# Mutating a nanobody against a bacterial DUF86 protein

The target is a bacterial DUF86 domain-containing protein.

Target sequence: MTNKFILENKISSIKKYLKILDDYKDLSREKITNDVNTKGAVERYLYLATQATIDLAEAIISYKNYRKPATFSESFTILAEEKIIDKILEEKLTKMVGFRNALAHGYEKIDYEVVYDSLQNGPKDIGGFINIVEDLYS

Starting nanobody, numbered sequentially rather than by an antibody scheme: EVQLVESGGGLVQAGGSLRLSCAASGFTFSFGTMGWYRQAPGKQRVVVASINSLGIIKYPDSVKGRFTISRDNAKNTVYLQMNSLKPEDTAVYYCAKIIHVPPRRNHWGQGTQVTVSS

Predicted structure:
Amino acid sequence: MTNKFILENKISSIKKYLKILDDYKDLSREKITNDVNTKGAVERYLYLATQATIDLAEAIISYKNYRKPATFSESFTILAEEKIIDKILEEKLTKMVGFRNALAHGYEKIDYEVVYDSLQNGPKDIGGFINIVEDLYS
Amino acid sequence: EVQLVESGGGLVQAGGSLRLSCAASGFTFSFGTMGWYRQAPGKQRVVVASINSLGIIKYPDSVKGRFTISRDNAKNTVYLQMNSLKPEDTAVYYCAKIIHVPPRRNHWGQGTQVTVSS
């Protein structure tokens, strides 16, 4: 498979998760708070979208032979150093990595307001990253 | 090389409709953020519609409710449906591949003239 084909498949996976998350964007805080199934679905798809975004960033780093990241969030630091993304987007994606890590290690302690804010903002930030990668590889 | 070829412009009476088409080639169309811009005589080129690869659409207030952008990834084509046309919509309309990476140099078509008579 070519590097472009591999990146296309990773982008397609992220888009699937973002499309699912879009179905939840208009939910109230109360619905997310009070419905375990809705909260679980939102958390799961935010986790999956964020993990797939990290995987895309690592694929770019590998194909470009940039320095090797030591942490998930360092992947976005490297892309900012290389001028692939700006500092503002790096900070937003790093915030999503923090949220993804919280879900992986103890998600039952996550404030429902943080889940709601991540739902409202995370998909936009991930979508912006996809548009940049698509510009580079179109 | 990116190529964008507009069609569908012409003369139409106020209140009428036109559908613009833009055939695209030279890039992975499904990755492209596509847009329609217009330029009236003596004015700057301005965006009137955009649609990104996720299907997210944006319109300025001046055309919202009257213009509809769509894309057909199977045909590598982006469309602009323009309804309820007004004389102030008279302009050259350009198809664009919108670039998000600095220096944000869009790719442009040749343009198609739209003239709305009163």
């Amino acid at each position: 498979m070519t590097n472009k084909f591999i990146l296309e498949n990773k982008i397609s996976s992220i888009k699937k998760y973002l499309k699912i998350l879009d179905d939840y964007k208009d939910l109230s805080r109360e619905k997310i708070t009070n419905d375990v199934n809705t909260k679980g679905a939102v958390e799961r798809y935010l986790y999956l979208a964020t993990q797939a975004t990290i995987d895309l960033a690592e694929a770019i780093i590998s194909y470009k032979n940039y320095r090797k990241p030591a942490t998930f969030s360092e992947s976005f630091t490297i892309l900012a150093e290389e001028k692939i993304i700006d500092k503002i987007l790096e900070e937003k994606l790093t915030k999503m990595v923090g949220f993804r890590n919280a879900l992986a290690h103890g998600y039952e302690k996550i404030d429902y307001e943080v889940v709601y804010d991540s739902l409202q903002n995370g998909p936009k930030d991930i979508g912006g990253f996809i548009n940049i990668v698509e510009d580079l590889y179109s | 090389e990116v190529q964008l070829v507009e069609s569908g412009g012409g003369l139409v009476q106020a209140g009428g409709s036109l559908r613009l088409s833009c055939a695209a080639s030279g890039f992975t169309f499904s990755f492209g953020t596509m847009g329609w811009y217009r330029q009236a005589p003596g004015k700057q080129r301005v965006v009137v519609a955009s649609i990104n690869s996720l299907g997210i659409i944006k319109y300025p207030d001046s055309v919202k409710g009257r213009f509809t952008i769509s894309r057909d990834n199977a045909k590598n084509t982006v469309y602009l449906q323009m309804n309820s046309l007004k004389p102030e919509d008279t302009a050259v309309y350009y198809c664009a591949k919108i670039i998000h990476v600095p220096p944000r140099r869009n790719h442009w078509g040749q343009g198609t003239q739209v003239t709305v008579s009163s």

All structures and binding outcomes here are computer predictions, not measurements.

## 1. Val101→Ala

Val101→Ala, in CDR3, is predicted to be helpful. Valine sits against target Ile132, Asp135 and Leu136 and makes a backbone hydrogen bond to Asp135. Alanine keeps that bond and still touches Asp135 and Leu136, although the binder's neighboring His100 loses its side-chain hydrogen bond and packing with Asp135.

The contacts alone don't explain the gain, but a small, unbranched side chain may let the loop settle more easily against the target helix. Ala101 is carried forward.

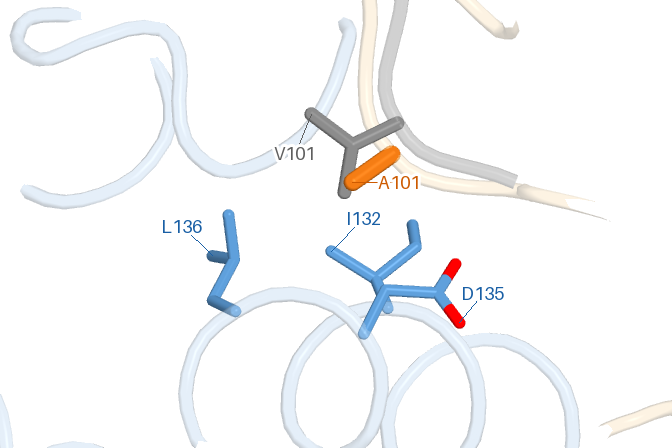
Val101→Ala, with the old side chain in gray, the new one in orange, and target Ile132, Asp135 and Leu136 in blue. Only one of the repeated predictions is pictured each time, with dashes for its possible hydrogen bonds; a bond that most other predictions lack is treated as absent in the text.

## 2. Ser53→Tyr

In CDR2, Ser53→Tyr is predicted to be very harmful. Serine hydrogen bonds to target Lys15 and Glu134, a job that suits a small hydroxyl able to both accept and donate. With tyrosine, the nanobody cannot be placed reliably on the target. Tyrosine also has a hydroxyl, but carries it on a large ring that probably cannot fit here.

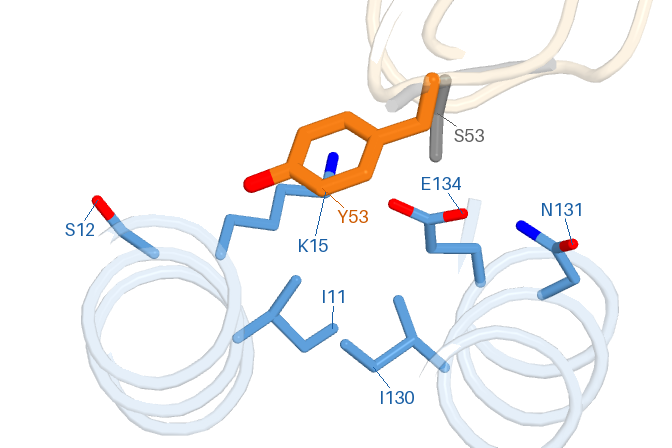
Ser53→Tyr laid onto the earlier design's pose, near target Lys15, Asn131 and Glu134.

## 3. Ser53→Thr

The prediction for Ser53→Thr is strongly harmful too. Threonine keeps the hydrogen bond to target Glu134 and rests against that residue, but the bond to target Lys15 disappears. The binder's Leu54 also loses touch with target Leu18. An extra methyl group seems enough to disturb the loop's fit, which suggests very little spare room around Ser53.

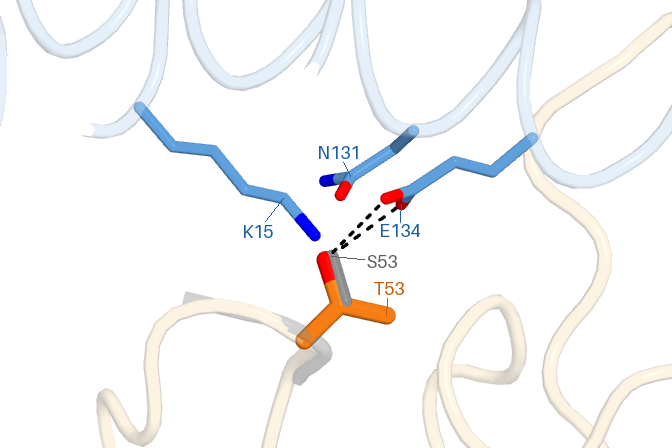
Ser53→Thr beside target Lys15, Asn131 and Glu134.

## 4. Phe31→Met/His100→Lys/Ala101→Arg

Together, Phe31→Met/His100→Lys/Ala101→Arg are predicted to do severe harm. In the best design so far, CDR1's Phe31 lies against target Glu8, Ile11, Glu134 and Ser138, while binder His100 and Ala101 make backbone hydrogen bonds to target Asp135.

The variant has no trustworthy pose. Losing the aromatic ring could be responsible, as could putting long, charged side chains where CDR3 runs close to the helix, but these effects cannot be separated.

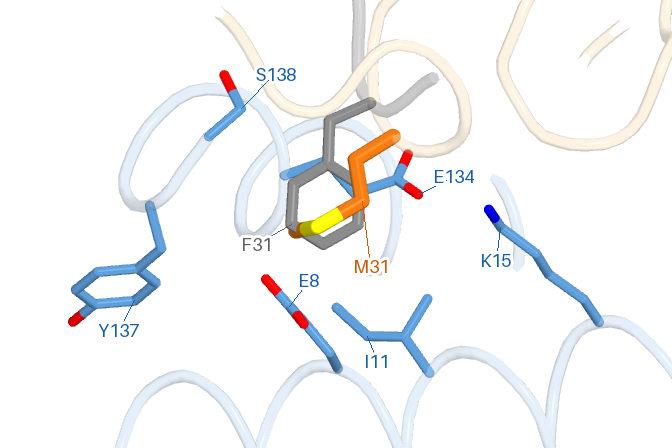
Phe31→Met among target Glu8, Ile11, Glu134, Tyr137 and Ser138.

## 5. Lys97→Gln

Lys97→Gln, at the base of CDR3, comes out as very harmful in the prediction. Lysine hydrogen bonds to Ser138, the last residue of the target chain, and with glutamine no dependable binding arrangement emerges. Glutamine can form hydrogen bonds but is shorter and neutral, so lysine's reach, its positive charge near target Asp135, or both probably matter.

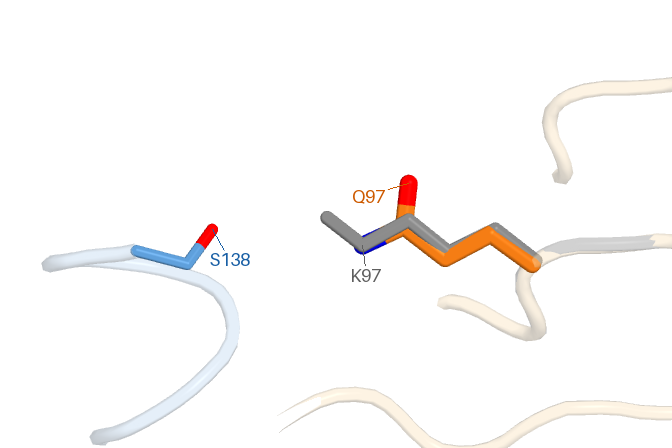
Lys97→Gln superimposed on the earlier design's pose, with target Ser138.

## 6. His100→Asn

His100→Asn is predicted to help. Histidine rests against target Asn131 and makes a backbone hydrogen bond to target Asp135. Asparagine preserves both interactions and adds packing against target Ile132.

CDR2 gains as well: binder Asn52 now touches and hydrogen bonds to target Asn131, and binder Ser53 bonds to the same residue. A plausible reading is that the smaller side chain lets both loops close around Asn131, whose amide can donate and accept hydrogen bonds. Asn100 joins Ala101 in the best design so far.

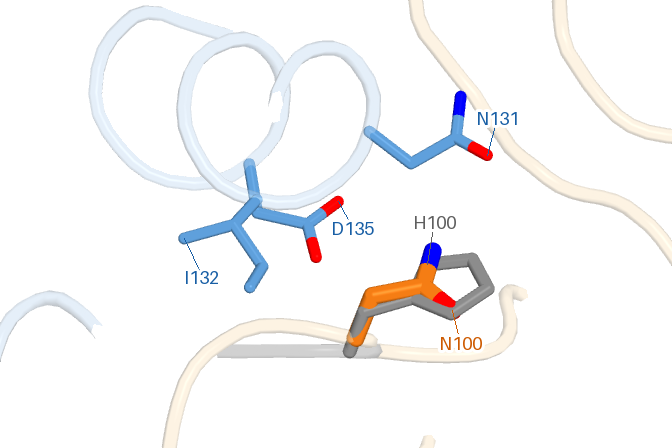
His100→Asn next to target Asn131, Ile132 and Asp135.

## 7. Asn52→Asp/Ile99→Tyr/Asn106→Phe

The combination Asn52→Asp/Ile99→Tyr/Asn106→Phe is predicted to be harmful. In CDR2, Asp52 keeps asparagine's contacts with target Asn131. In CDR3, Tyr99 leans on target Asp135 as isoleucine does, and position 106 has no lasting target contact before or after.

Target Asp135 gains a salt bridge with binder Lys97 and a hydrogen bond with binder Asn100. In exchange, binder Ser53 loses its bond to Asn131, and binder Ala101 loses its backbone bond to Asp135 and its packing against target Ile132. The trade appears unfavorable, though no single mutation can be blamed.

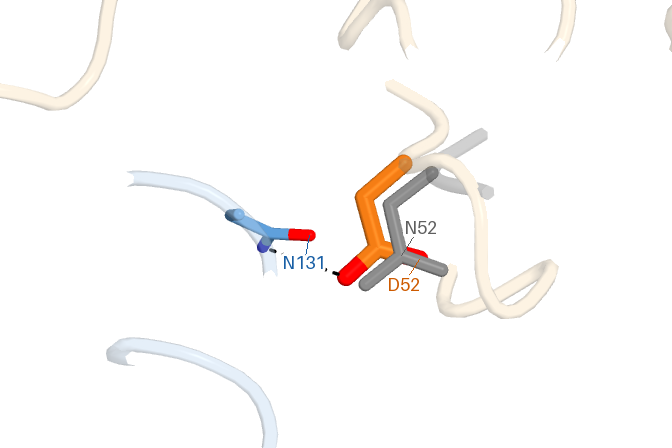
Asn52→Asp facing target Asn131.

## 8. Ile56→Thr/Pro102→Gln/Asn106→Phe

Considerable harm is predicted for Ile56→Thr/Pro102→Gln/Asn106→Phe. Beforehand, neither Ile56 in CDR2 nor Asn106 in CDR3 contacts the target consistently, and binder Pro102 only grazes target Lys83 and Ile84. Afterward, the nanobody's placement is too uncertain to interpret. With so little direct contact at stake, a change in loop shape is a possible cause.

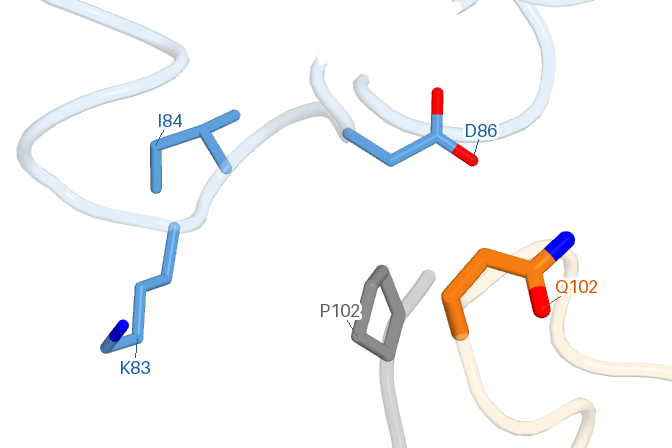
Pro102→Gln overlaid on the earlier design's pose, near target Lys83, Ile84 and Asp86.

## 9. Pro102→Gln

On its own, Pro102→Gln is predicted to be very harmful. Glutamine gives up proline's faint contact with target Lys83 and Ile84 and finds no stable partner. Binder Asn100 gains a hydrogen bond to target Asp135, but binder Ala101 loses its backbone bond to that residue and its contact with target Leu136. Proline restricts the backbone, so in this version of CDR3 it may hold its neighbors in place.

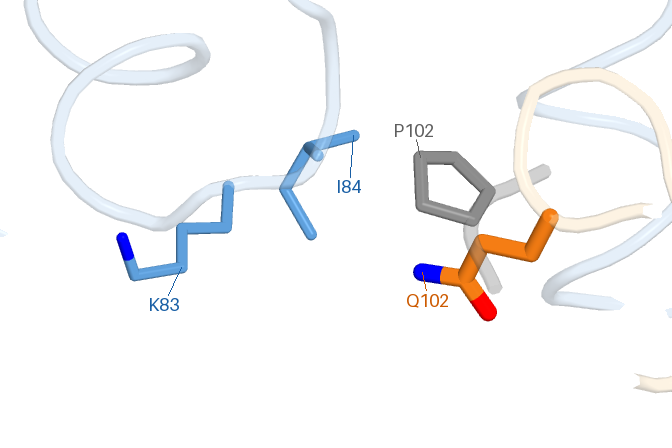
Pro102→Gln with target Lys83 and Ile84.

## 10. Ile99→Tyr

Ile99→Tyr alone is expected to be strongly harmful. Either side chain lies against target Asp135. With tyrosine, Asp135 gains a salt bridge to binder Lys97 and a hydrogen bond to binder Asn100, while binder Ala101 loses contact with target Ile132. These changes don't readily explain so large a setback, and they show that added polar contacts need not mean better predicted binding.

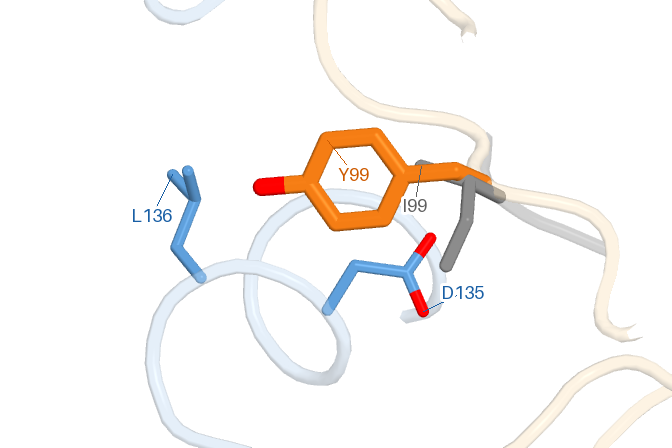
Ile99→Tyr alongside target Asp135 and Leu136.

## 11. Ile99→Tyr/Pro102→Gln/Asn106→Phe

Made together, Ile99→Tyr/Pro102→Gln/Asn106→Phe are predicted to be helpful. Tyr99 stays against target Asp135, position 102 shifts from brushing target Lys83 and Ile84 to brushing Asp86, and Phe106 has no persistent target contact. Binder Lys97 gains the salt bridge and Asn100 the hydrogen bond to Asp135, while binder Ala101 loses its backbone bond there and its packing against target Leu136.

Similar shifts occur in the harmful single mutants at 99 and 102, so contacts don't explain the reversal. The new residues may jointly support a different CDR3 shape. Phe106 is not tested alone, so the credit belongs to the set, and all three are carried forward.

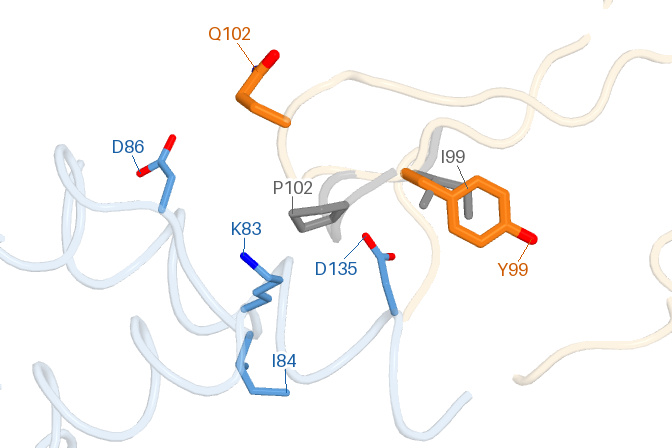
Ile99→Tyr and Pro102→Gln, with target Lys83, Ile84, Asp86 and Asp135.

## 12. Ile56→Thr

Ile56→Thr is predicted to be harmless, leaving the design about level with the best so far. Neither residue makes a lasting contact with the target, which probably explains why this CDR2 position tolerates a swap from hydrophobic to polar. With no clear gain, Ile56 stays.

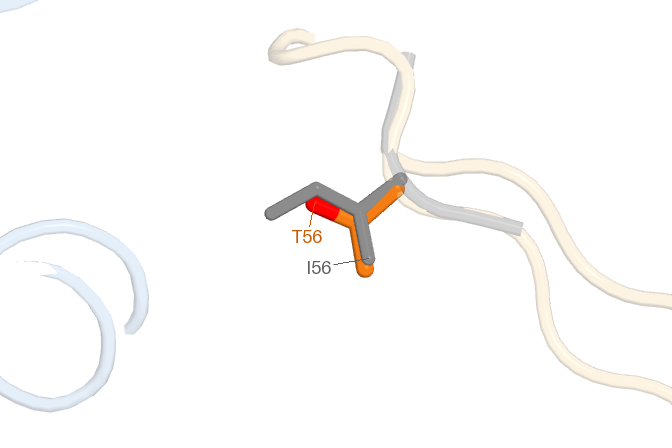
Ile56→Thr, with no target residue close enough to be drawn.

## 13. Phe27→Tyr/Ser53→Lys/Leu54→Tyr

For Phe27→Tyr/Ser53→Lys/Leu54→Tyr, the predicted effect is very harmful. In the best design so far, CDR1's Phe27 just skims target Ser138. In CDR2, Ser53 hydrogen bonds to target Lys15, Asn131 and Glu134, and Leu54 sits against target Lys15 and Gly127.

No credible complex is modelled for the variant. Lys53 is a reasonable suspect, since tyrosine and threonine each fare badly there, but the other mutations may contribute.

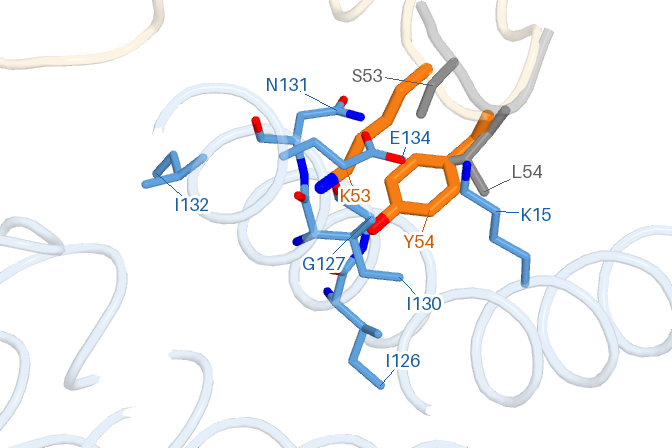
Ser53→Lys and Leu54→Tyr laid onto the earlier design's pose, near target Lys15, Gly127, Asn131 and Glu134.

## 14. Asn100→His/Gln102→Asn/Arg105→Leu

Within CDR3, Asn100→His/Gln102→Asn/Arg105→Leu is predicted to be highly harmful. Of the residues replaced, Asn100 does the most at the interface, touching target Asn131 and Ile132 and bonding to target Asp135. Gln102 only just reaches target Asp86, and Arg105 has no regular partner on the target.

The variant's pose is unreliable. Restoring histidine undoes an earlier helpful mutation, which may account for part of the loss.

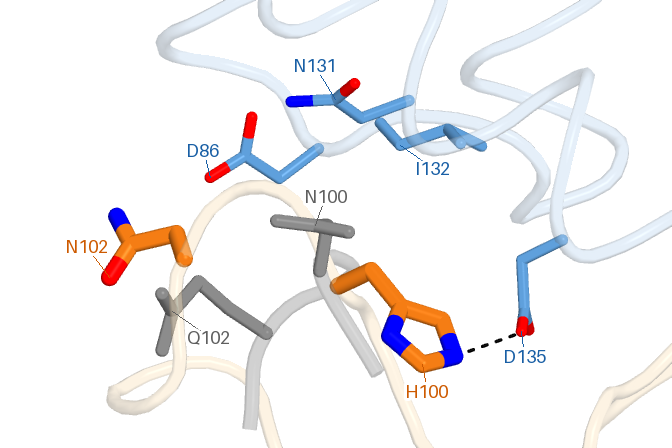
Asn100→His and Gln102→Asn, with target Asp86, Asn131, Ile132 and Asp135.

## 15. Phe31→Met/Tyr99→Ser/Asn100→His

Phe31→Met/Tyr99→Ser/Asn100→His is expected to do serious harm. Before the change, binder Phe31 nestles among target Glu8, Glu134, Tyr137 and Ser138, while binder Tyr99 and Asn100 both engage target Asp135. The variant finds no well-defined position on the target. Removing aromatic rings from CDR1 and CDR3 could weaken packing in both loops, though each mutation's share is unknown.

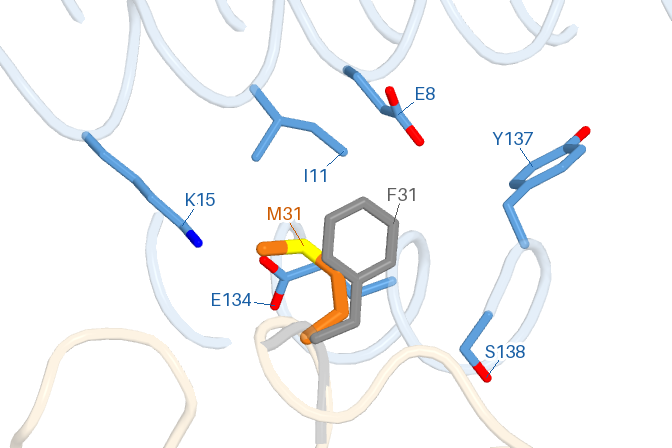
Phe31→Met placed on the earlier design's pose, among target Glu8, Glu134, Tyr137 and Ser138.

## 16. Asn100→Ser

Asn100→Ser is predicted to be very harmful. Serine retains the contact with target Asn131 and the backbone hydrogen bond to target Asp135, but loses the side-chain bond to Asp135 and the packing against target Ile132. It is probably too short to span these residues. Since asparagine also does better than the larger histidine, the site seems to favor a polar side chain of intermediate size.

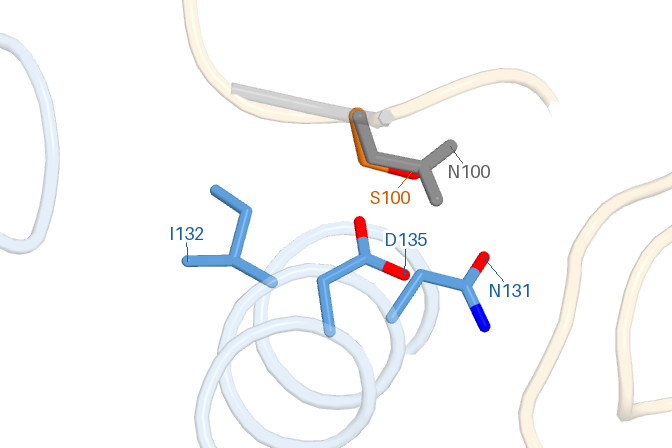
Asn100→Ser beside target Asn131, Ile132 and Asp135.

## 17. Phe31→Met/Ile56→Tyr/Asn100→His

The prediction for Phe31→Met/Ile56→Tyr/Asn100→His is strongly harmful. Met31 still reaches target Glu8, Glu134 and Ser138 but lacks phenylalanine's contact with Tyr137. Tyr56 picks up only a glancing contact with target Asp22. His100 keeps the hydrogen bonds to target Asp135 and packs against it, but no longer touches target Ile132, and binder Lys97 loses its salt bridge to Asp135.

The lost hydrophobic packing and charge pairing could both matter, but this variant cannot tell them apart.

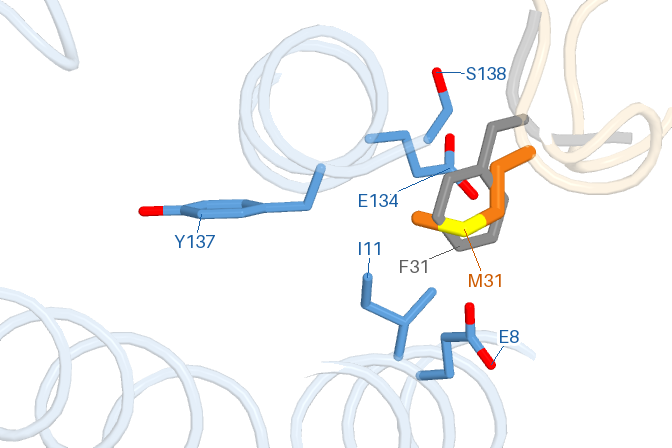
Phe31→Met surrounded by target Glu8, Ile11, Glu134, Tyr137 and Ser138.

## The best design and what the target wants

The best design overall is variant 11, which carries Ile99→Tyr/His100→Asn/Val101→Ala/Pro102→Gln/Asn106→Phe relative to the start. Its interface is modelled with confidence, and its predicted binding is far better than the starting nanobody's.

Final sequence: EVQLVESGGGLVQAGGSLRLSCAASGFTFSFGTMGWYRQAPGKQRVVVASINSLGIIKYPDSVKGRFTISRDNAKNTVYLQMNSLKPEDTAVYYCAKIYNAQPRRFHWGQGTQVTVSS

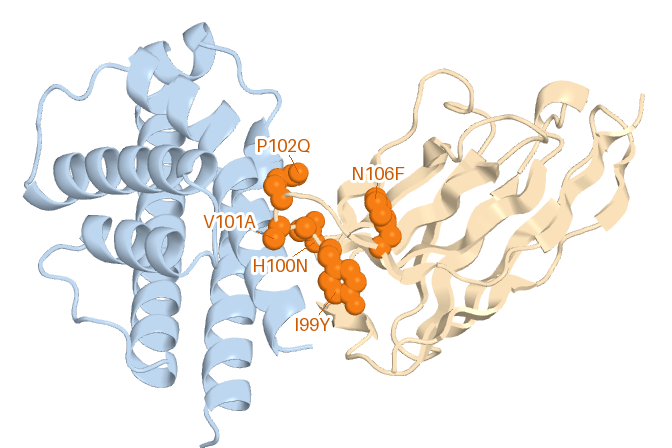
The whole final complex, with the target in pale blue, the binder in pale orange and the side chains that differ from the start as orange spheres.

The predictions favor a binder that grips the target's C-terminal helix, especially Asn131, Glu134 and Asp135, with closely fitting polar side chains. The clearest preferences on the binder are a small serine at 53, a long, positive lysine at 97, asparagine at 100, and alanine over valine at 101, beside target Ile132.

Around these, binder Phe31 and Leu54 supply hydrophobic packing, while binder Thr28 and Asn52 hydrogen bond to target Lys4 and Asn131, respectively. None of these is mutated alone, so the case for keeping them is less direct. Binder position 56 tolerates threonine.

The predictions disfavor enlarging Ser53, trading Lys97 for glutamine, or replacing Asn100 with serine or histidine. They also favor treating CDR3 as a unit: Tyr99 and Gln102 are each harmful alone, and among these variants they help only when combined with each other and Phe106.